Side-chain substitutions in an antibody Fv designed against a serine acetyltransferase

The target is a serine acetyltransferase from Bacteroidales, possibly a single domain of it: MAVKELFTFILSDYQRYKGVMGGVKNIVTYLLFGFDHRFNYCFWLRLASQKNLLFPLAIWMHRRLSKKYGIQIPRRCKIGYGFYIGHGIGIVINGGTVIGNNVNISQFLTIGSNKGTPAVIGDNVYIGPNVCIVEDVHIGNNATIGAGSVCTRRSYRCRRSGESDFVQGTGKIYKRPLRC

The starting design is an antibody Fv: VH: EVQLVESGAEVKKPGASVKVSCKASGYDFLLFRMHWVRQAPGQRLEWMGWIDLLNGRTKYSQKFQDRVTITRDTSASTAYMELSSLRSEDTAIYYCARGNYIVEPGPPLKRIAYFDYWGQGTLVTVSS VL: QSALTQPASVSGSPGQSITISCTGTSSEFGRYGYVSWFQQHPGKAPKLMLYDVSKRPSGVSSRFSGSKSGNTASLTISGLQAEDEADYYCSSFTDDDIIVFGGGTKLTVL

Backbone model:
């Protein structure tokens, strides 16, 4: 990824938090005076994802903020543009996970893998709080994953007797009836 | 100042291909989509497809999907639309248009898409 | 279905208000009804007048307003002026990430 493209990814993330297109000055102002740990984490995560002039600092900052905020997203995780963290705590993502464009994640998200292919998340996906996504899962574009869902290749977890719901977009999400 | 400048008019024979360029200036090219829309003489606007300029992904109208290819050159800030197997009914003005794509926080995520700036149009004439 | 339905023409006198309708199916409008309106003068490229049903881009007169009820969107032009005479197109952005245009409406200012 070229340095120009890396900066474009950071601008795209900024737009998700502020709702407007920004520039370098706006980003620096937001980092210093916005007090938004979610964007600050994303900024250093982006810079830690590939070589650039700030790369050694970004590696250090990404590690520091991961510990400070309780967010574990490996720097080599493939994340599309416009990445948004709704609440930045208790997030653990397997480094092999592929995340599409304009994805929202929420607090207490776990994306893990045990002896399978890490999950692939499509574009424009909203992932609610306390969601667990396991290996061999493909979440289609434009999906909304309800709070407390457990996403497996062929199932979902009902929260509060079936309140978990998936909106099937251009990809496939499988639902499982409540079995409690 | 945002500008989209298209390549010049073309005359083609049936069965040939045409490739129209759209050079963008005055904004961050990669942050937007580029749409292609055509208009035959006296006819309505027809959407042909879009390209996501950052990652190169495309979406095509079902009508054109077998014949249209939309590409970009990120270093030149230029998008291209190629239409193959031309017919006389493909005679039209071909526009590029800059596409905004805004995703508001949810749930559910609200996707807002619109075209704000258009190229001047490229007349492609297909005559037998 | 690949086209939204608009009246072929509408007319009005200077100072009047006119409304142009745009009707489609639920699939043509998508879940959120993403509707834009374009003005096109003869020989020129279209110009965006409204997006997201009712939002005006910078530089567009407040005389242009929009609404949507069910599967019908409307463009209203108040205080009609001679320069408003043009073709008007609606468009929608569907849940499948495609664009659907209306057939166009010719506005004549008498």
């Amino acid at each position: 990824m070229a340095v120009k493209e890396l900066f474009t990814f950071i601008l795209s993330d900024y737009q998700r938090y502020k709702g407007v297109m920004g520039g370098v000055k706006n980003i620096v102002t937001y980092l210093l005076f916005g007090f938004d740990h979610r964007f600050n984490y994303c900024f250093w995560l982006r810079l830690a994802s590939q070589k650039n002039l700030l790369f050694p600092l970004a590696i250090w900052m990404h590690r520091r903020l991961s510990k400070k905020y309780g967010i574990q997203i490996p720097r080599r995780c493939k994340i599309g543009y416009g990445f948004y963290i709704g609440h930045g705590i208790g997030i653990v993502i397997n480094g092999g996970t592929v995340i599409g464009n304009n994805v929202n994640i929420s607090q207490f998200l776990t994306i893990g893998s045990n002896k399978g292919t890490p999950a692939v998340i499509g574009d424009n996906v909203y992932i609610g709080p306390n969601v667990c996504i396991v290996e061999d899962v493909h979440i289609g574009n434009n999906a909304t994953i309800g709070a407390g869902s457990v996403c497996t290749r062929r199932s979902y977890r009902c929260r509060r007797s079936g309140e978990s719901d998936f909106v099937q977009g251009t990809g496939k999400i499988y639902k499982r009836p409540l079995r409690c | 100042e945002v500008q989209l400048v298209e390549s010049g008019a073309e005359v083609k024979k049936p069965g040939a291909s045409v490739k129209v360029s759209c050079k963008a200036s005055g904004y961050d090219f990669l942050l937007f989509r580029m749409h292609w829309v055509r208009q035959a003489p006296g006819q309505r606007l027809e959407w042909m497809g879009w390209i996501d300029l950052l990652n190169g992904r495309t979406k095509y109208s079902q009508k054109f999907q077998d014949r249209v290819t939309i590409t970009r050159d990120t270093s030149a800030s230029t998008a291209y639309m190629e239409l193959s197997s031309l017919r006389s009914e493909d005679t039209a003005i071909y526009y590029c248009a800059r596409g905004n794509y805004i995703v508001e926080p949810g749930p559910p995520l609200k996707r807002i898409a619109y075209f704000d700036y258009w190229g001047q149009g490229t007349l492609v004439t297909v005559s037998s | 279905q690949s086209a939204l339905t608009q009246p072929a023409s509408v007319s009005g006198s200077p100072g009047q208000s006119i409304t142009i309708s745009c009707t489609g199916t639920s699939s043509e409008f998508g879940r959120y009804g993403y509707v834009s309106w374009f003005q096109q003068h003869p020989g020129k490229a279209p110009k965006l007048m409204l997006y997201d049903v009712s939002k005006r881009p910078s530089g567009v007169s407040s005389r242009f307003s929009g609404s949507k009820s069910g599967n019908t969107a409307s463009l209203t032009i108040s205080g009609l002026q001679a320069e408003d005479e043009a073709d008007y197109y609606c468009s929608s952005f569907t849940d499948d990430d495609i664009i659907v245009f209306g057939g166009g409406t010719k506005l004549t200012v008498l």

Binder residues are marked HC (heavy chain) or LC (light chain), and unmarked residues belong to the target. Numbering is sequential along each chain and follows no antibody scheme. All structures and outcomes here are computed predictions, not laboratory measurements.

The site combines a helix near the target's N-terminus with several loops. In the starting design, HC Leu31 of CDR-H1 rests on Thr8, Leu11 and Ser12 of the helix and on Met21 beyond it. In CDR-H2, HC Asp52 hydrogen-bonds to Tyr81, HC Leu54 lies against Phe9 and Tyr81, and HC Arg57 forms a salt bridge with Asp123. The long CDR-H3 reaches Arg16 and spreads over loops containing Asn102, Asn104, Asn124, Tyr126 and Asn142. Each trial is made on, and compared with, the best design so far, called the working design.

Trial 1. HC Tyr101, in CDR-H3, packs against Asn124 and hydrogen-bonds to it. What is the effect of HC Tyr101 to Pro?

Prediction: The substitution is predicted to be neutral, and the working design stays as it is. The proline has no lasting target contact, and the pose shifts. HC Val103 loses its hold on Asn102 and its backbone hydrogen bond to Arg16, and HC Pro105 leaves Tyr84. In exchange, HC Ile102 meets Tyr81 and forms a backbone hydrogen bond with Asn102, while HC Asp28 reaches Met21. The gains appear to offset the losses.

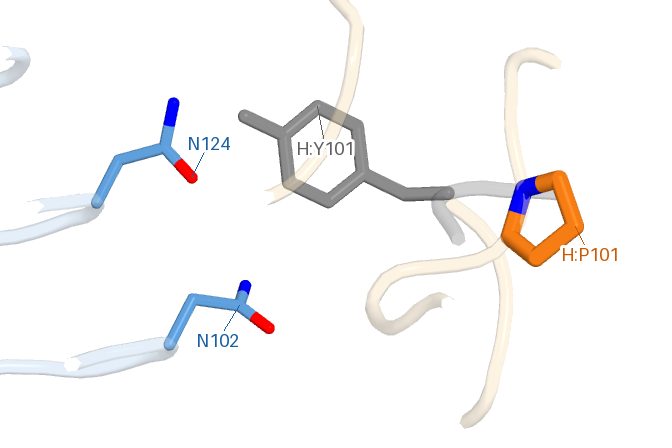
HC Tyr101 to Pro near Asn102 and Asn124, with the old side chain in gray, the new one in orange and target residues in blue. These views use one predicted model apiece and draw its polar contacts as dashes; only those that persist from model to model count as bonds in the text.

Trial 2. HC Leu30, in CDR-H1, only grazes Glu5 and Thr8 on the helix. How does HC Leu30 to Val fare?

Prediction: It is expected to reduce affinity and is not kept. Valine does settle against Thr8, so the contacts alone do not explain the decline. Its shorter side chain, branched next to the backbone, may fit this position less well than leucine.

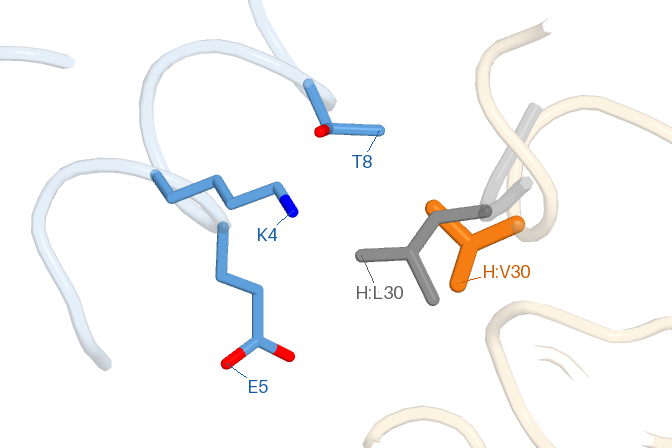
HC Leu30 to Val beside Lys4, Glu5 and Thr8.

Trial 3. LC Asp97, in CDR-L3, makes only glancing contact with Asn124 and Asn142. What follows from LC Asp97 to Gln?

Prediction: The predicted effect is strongly negative, and the aspartate stays. The variant cannot be placed on the target with confidence. Such light contacts do not account for so large a loss. The short, charged side chain may help shape CDR-L3 in a way that the longer, neutral glutamine cannot.

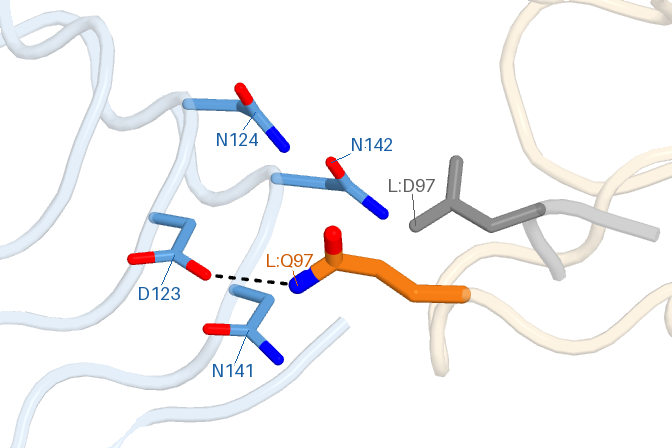
LC Asp97 to Gln with Asp123, Asn124, Asn141 and Asn142.

Trial 4. HC Leu30 still sits at the edge of Glu5 and Thr8. What happens with the larger, aromatic replacement HC Leu30 to Phe?

Prediction: This substitution is predicted to be deleterious, so leucine remains. The ring finds Leu11, but HC Asp52 loses its hydrogen bond and packing with Tyr81, and HC Leu54 comes off Phe9. Accommodating the ring probably draws CDR-H2 away from its partners. Taken with the valine result, this suggests that shape matters here beyond hydrophobicity.

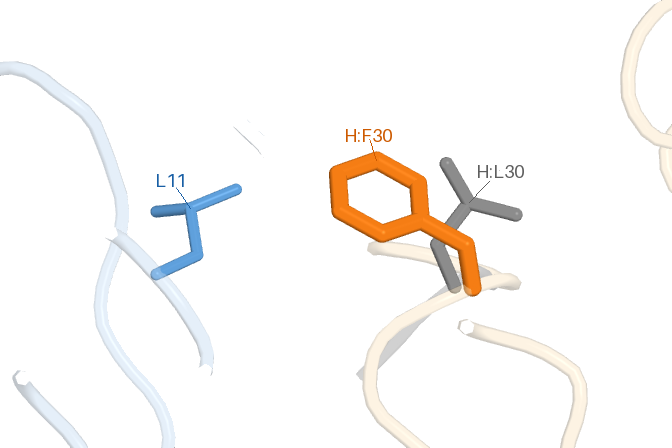
HC Leu30 to Phe near Leu11, with the old binder overlaid on the new pose.

Trial 5. HC Arg57, in CDR-H2, pairs with Asp123, while HC Ala113, in CDR-H3, has no lasting target contact. What do HC Arg57 to Lys and HC Ala113 to Glu do together?

Prediction: The pair is expected to enhance affinity, and both substitutions enter the working design. Lysine keeps the positive charge and the salt bridge, and the glutamate stays clear of the target. HC Leu30 now packs against Lys4 and Thr8. The hydrogen bonds from HC Tyr101 to Asn124 and from the HC Val103 backbone to Arg16 disappear, as does the contact of HC Pro105 with Tyr84. Closer seating on the helix may outweigh these losses, but neither substitution can be credited alone.

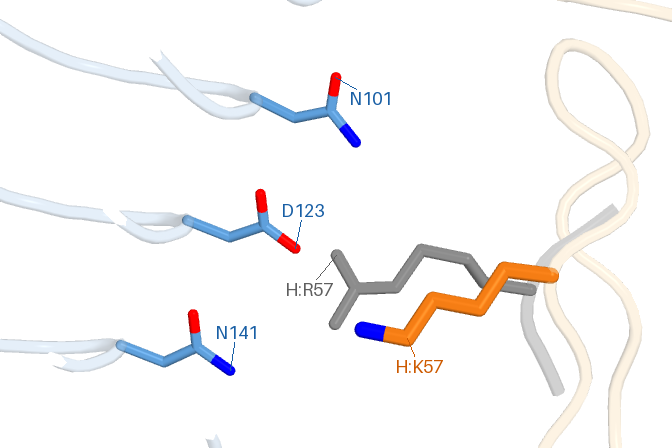
HC Arg57 to Lys with Asn101, Asp123 and Asn141.

Trial 6. HC Gly106, in CDR-H3, brushes Tyr126, and the backbone of LC Asp95, in CDR-L3, hydrogen-bonds to Asn142. What comes of combining HC Gly106 to Tyr with LC Asp95 to Asn?

Prediction: A large reduction in affinity is expected, and neither is kept. Neither new residue holds a target contact, and the pose shifts. HC Leu30 leaves Lys4 and Thr8, and HC Leu54 also leaves Thr8. New contacts of HC Asp28 with Thr8, HC Leu31 with Leu11 and HC Tyr101 with Met21 do not compensate. Replacing a flexible glycine could distort CDR-H3, and removing a charge could disturb CDR-L3, but this trial cannot separate the effects.

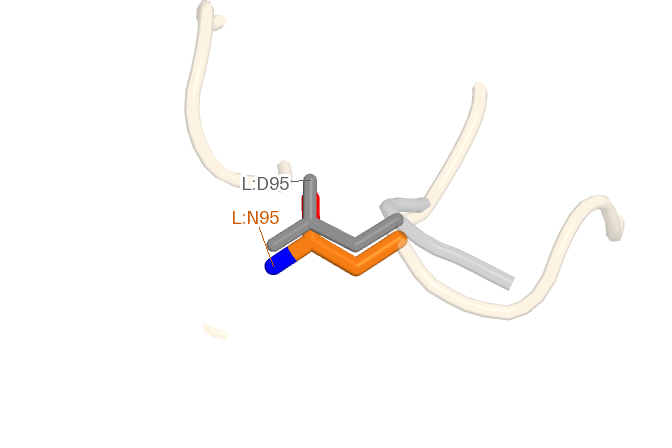
LC Asp95 to Asn, with the old binder overlaid on the new pose and no target residue close enough to draw.

Trial 7. In the working design, HC Leu109 of CDR-H3 lies against Asn104 and Asn124. What is the effect of HC Leu109 to Pro?

Prediction: The substitution is predicted to be beneficial and is carried forward. Proline keeps the asparagine contacts and also covers Val125 and Tyr126, which leucine touched in the starting design. Nearby, HC Pro108 gains Asn142 and HC Arg111 gains Tyr81. Proline restricts the backbone, so a third consecutive proline probably steadies the loop in a shape that lies close against this surface.

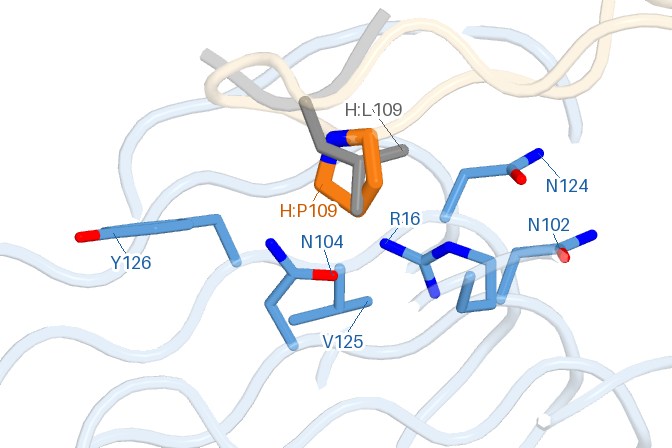
HC Leu109 to Pro among Arg16, Asn102, Asn104, Asn124, Val125 and Tyr126.

Trial 8. LC Asp96, in CDR-L3, has no persistent contact with the target. How does LC Asp96 to Leu fare?

Prediction: The predicted effect is neutral, and the substitution is not adopted. Leucine finds no partner either. Elsewhere, HC Asp28 gains Thr8 and HC Leu31 gains Leu11, while HC Leu54 loses Thr8, HC Arg111 loses Tyr81 and HC Tyr101 loses a hydrogen bond to Gln15. This position seems to lie outside the interface, where charge matters little.

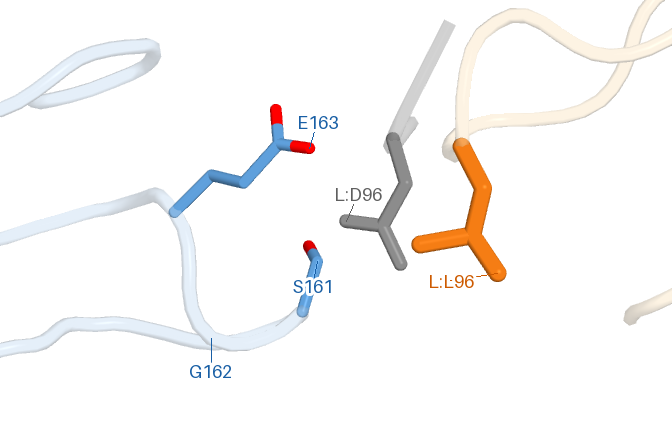
LC Asp96 to Leu near Ser161, Gly162 and Glu163.

Trial 9. HC Pro109 lies across Asn104, Asn124, Val125 and Tyr126. What follows from HC Pro109 to Tyr?

Prediction: It is predicted to be strongly deleterious, and proline stays. No reliable pose emerges. Tyrosine removes the backbone restraint and adds a bulky ring. Leucine also lacks that restraint yet gives a bound pose, so crowding is the likelier cause.

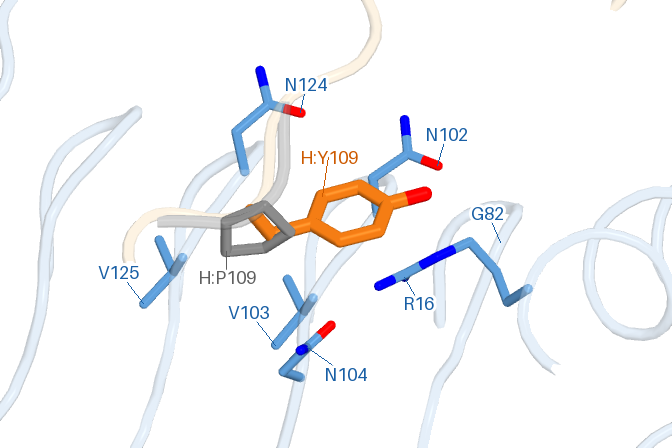
HC Pro109 to Tyr, overlaid on the earlier pose, with target residues including Asn102, Asn104, Asn124 and Val125.

Trial 10. HC Gly99, at the base of CDR-H3, makes no lasting target contact. What does HC Gly99 to Ala do?

Prediction: It is expected to enhance affinity and joins the working design. Alanine does not engage the target, but HC Leu31 gains Leu11 and HC Pro109 gains Asn102. The benefit is presumably indirect: a methyl group limits backbone freedom and may help position the loop.

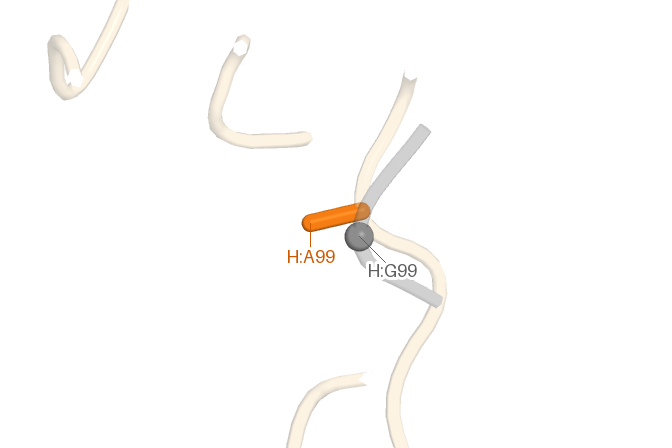
HC Gly99 to Ala, with no target residue close enough to draw.

Trial 11. In CDR-H3, HC Pro108 rests on Asn142 and HC Arg111 on Tyr81. What is the combined effect of HC Pro108 to Ala and HC Arg111 to Val?

Prediction: The predicted effect is strongly negative, and both are discarded. The variant has no dependable placement on the target. Alanine may loosen the proline run, and valine is probably too short to reach Tyr81. Either or both could be responsible.

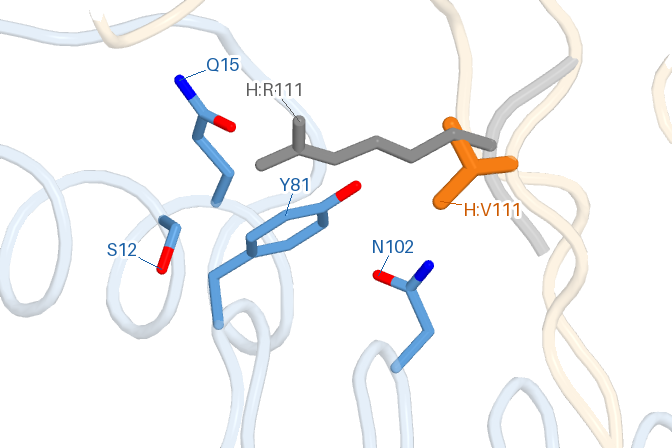
HC Arg111 to Val, overlaid on the earlier pose, with Ser12, Gln15, Tyr81 and Asn102.

Trial 12. HC Leu30 now contacts Lys4, Glu5 and Thr8, while HC Leu54 contacts Glu5, Thr8, Phe9 and Tyr81. What happens with HC Leu30 to Ile plus HC Leu54 to Ile?

Prediction: The pair is expected to reduce affinity sharply, so both leucines remain. The modelled complex becomes uncertain. Isoleucine matches leucine in size but branches next to the backbone, which may spoil the fit against the helix. That agrees with the valine result at HC position 30, although neither substitution is tested alone.

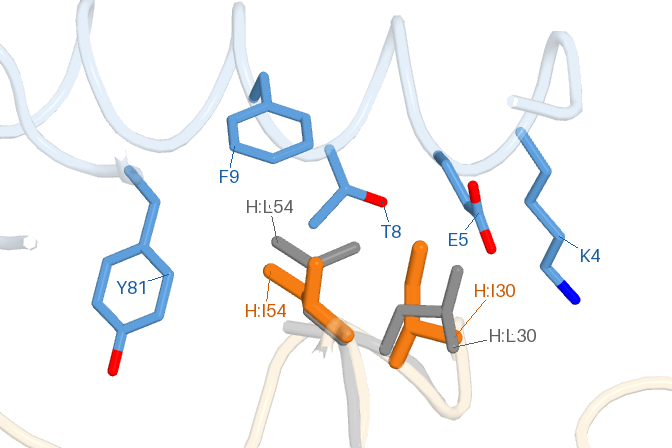
HC Leu30 to Ile and HC Leu54 to Ile, overlaid on the earlier pose, with Lys4, Glu5, Thr8, Phe9 and Tyr81.

Trial 13. HC Tyr101 now hydrogen-bonds to Gln15 and packs against Gln15 and Met21, and HC Arg111 lies on Tyr81. How do HC Tyr101 to Phe and HC Arg111 to Ser fare together?

Prediction: They are predicted to be strongly deleterious and are not kept. No trustworthy pose is found. Phenylalanine lacks the hydroxyl, and serine lacks arginine's reach and charge. Both poorly scoring variants at HC position 111 shorten the arginine, and HC position 101 tolerated proline in the starting design, so suspicion falls on the arginine's loss. The tyrosine has since changed partners, however, and may matter too.

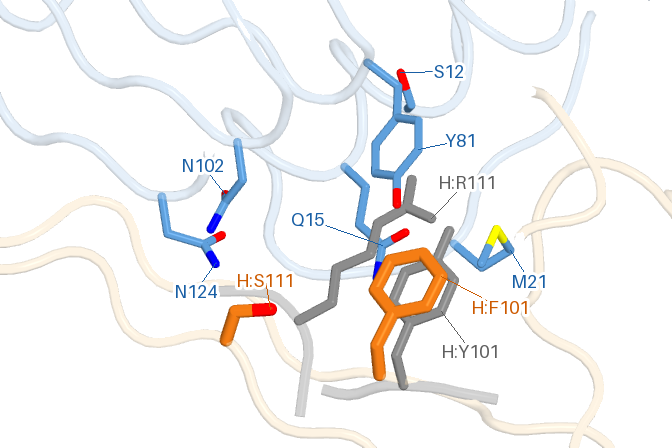
HC Tyr101 to Phe and HC Arg111 to Ser with Ser12, Gln15, Met21, Tyr81, Asn102 and Asn124.

Trial 14. HC Leu31, in CDR-H1, sits on Thr8 and Leu11, and HC Val103, in CDR-H3, sits on Arg16. What comes of HC Leu31 to Phe with HC Val103 to Leu?

Prediction: The predicted effect is strongly negative, and the working design is unchanged. The variant yields no convincing bound arrangement. Both substitutions enlarge side chains already touching the helix, so crowding at one or both positions is plausible.

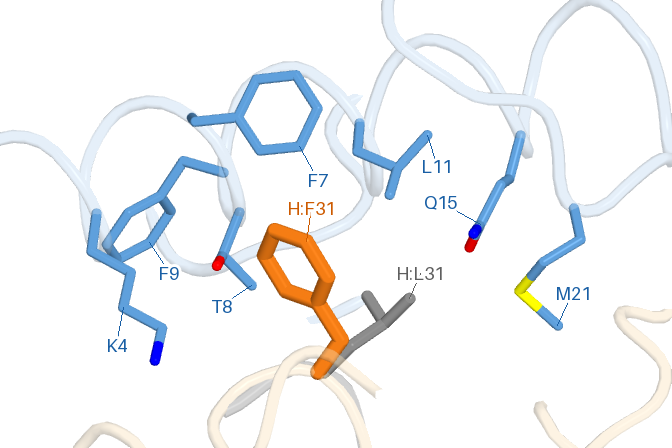
HC Leu31 to Phe, overlaid on the earlier pose, with target residues including Phe7, Thr8, Leu11, Gln15 and Met21.

The best design overall is the one from trial 10, carrying HC Arg57 to Lys, HC Gly99 to Ala, HC Leu109 to Pro and HC Ala113 to Glu. It is predicted to be far better than the start, and its interface is modelled with confidence.

Its sequence is: VH: EVQLVESGAEVKKPGASVKVSCKASGYDFLLFRMHWVRQAPGQRLEWMGWIDLLNGKTKYSQKFQDRVTITRDTSASTAYMELSSLRSEDTAIYYCARANYIVEPGPPPKRIEYFDYWGQGTLVTVSS VL: QSALTQPASVSGSPGQSITISCTGTSSEFGRYGYVSWFQQHPGKAPKLMLYDVSKRPSGVSSRFSGSKSGNTASLTISGLQAEDEADYYCSSFTDDDIIVFGGGTKLTVL

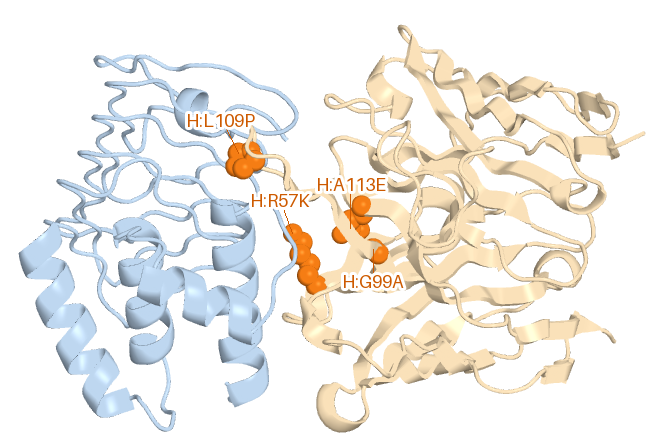
The whole final complex, with the target in pale blue, the binder in pale orange and side chains that differ from the start as orange spheres.

Against this target's helix, the predictions favor medium-sized aliphatic side chains: leucines at HC positions 30, 31 and 54, and valine at HC position 103. Polar partners complete the site, with HC Asp28 bonding to Thr8, HC Asp52 to Tyr81, HC Tyr101 to Gln15 and the positively charged HC Lys57 to Asp123. Over the asparagine-rich loops, the predictions favor a restrained CDR-H3, with compact proline at HC position 109 and alanine at HC position 99. LC Asp97 is best retained despite its light contact.

The predictions argue against aromatic rings at HC positions 30 and 109, and against valine at HC position 30. With less certainty, because the substitutions come in pairs, they also discourage isoleucine at HC positions 30 and 54, extra bulk at HC positions 31, 103 and 106, shortening HC Arg111, and replacing HC Pro108 or LC Asp95.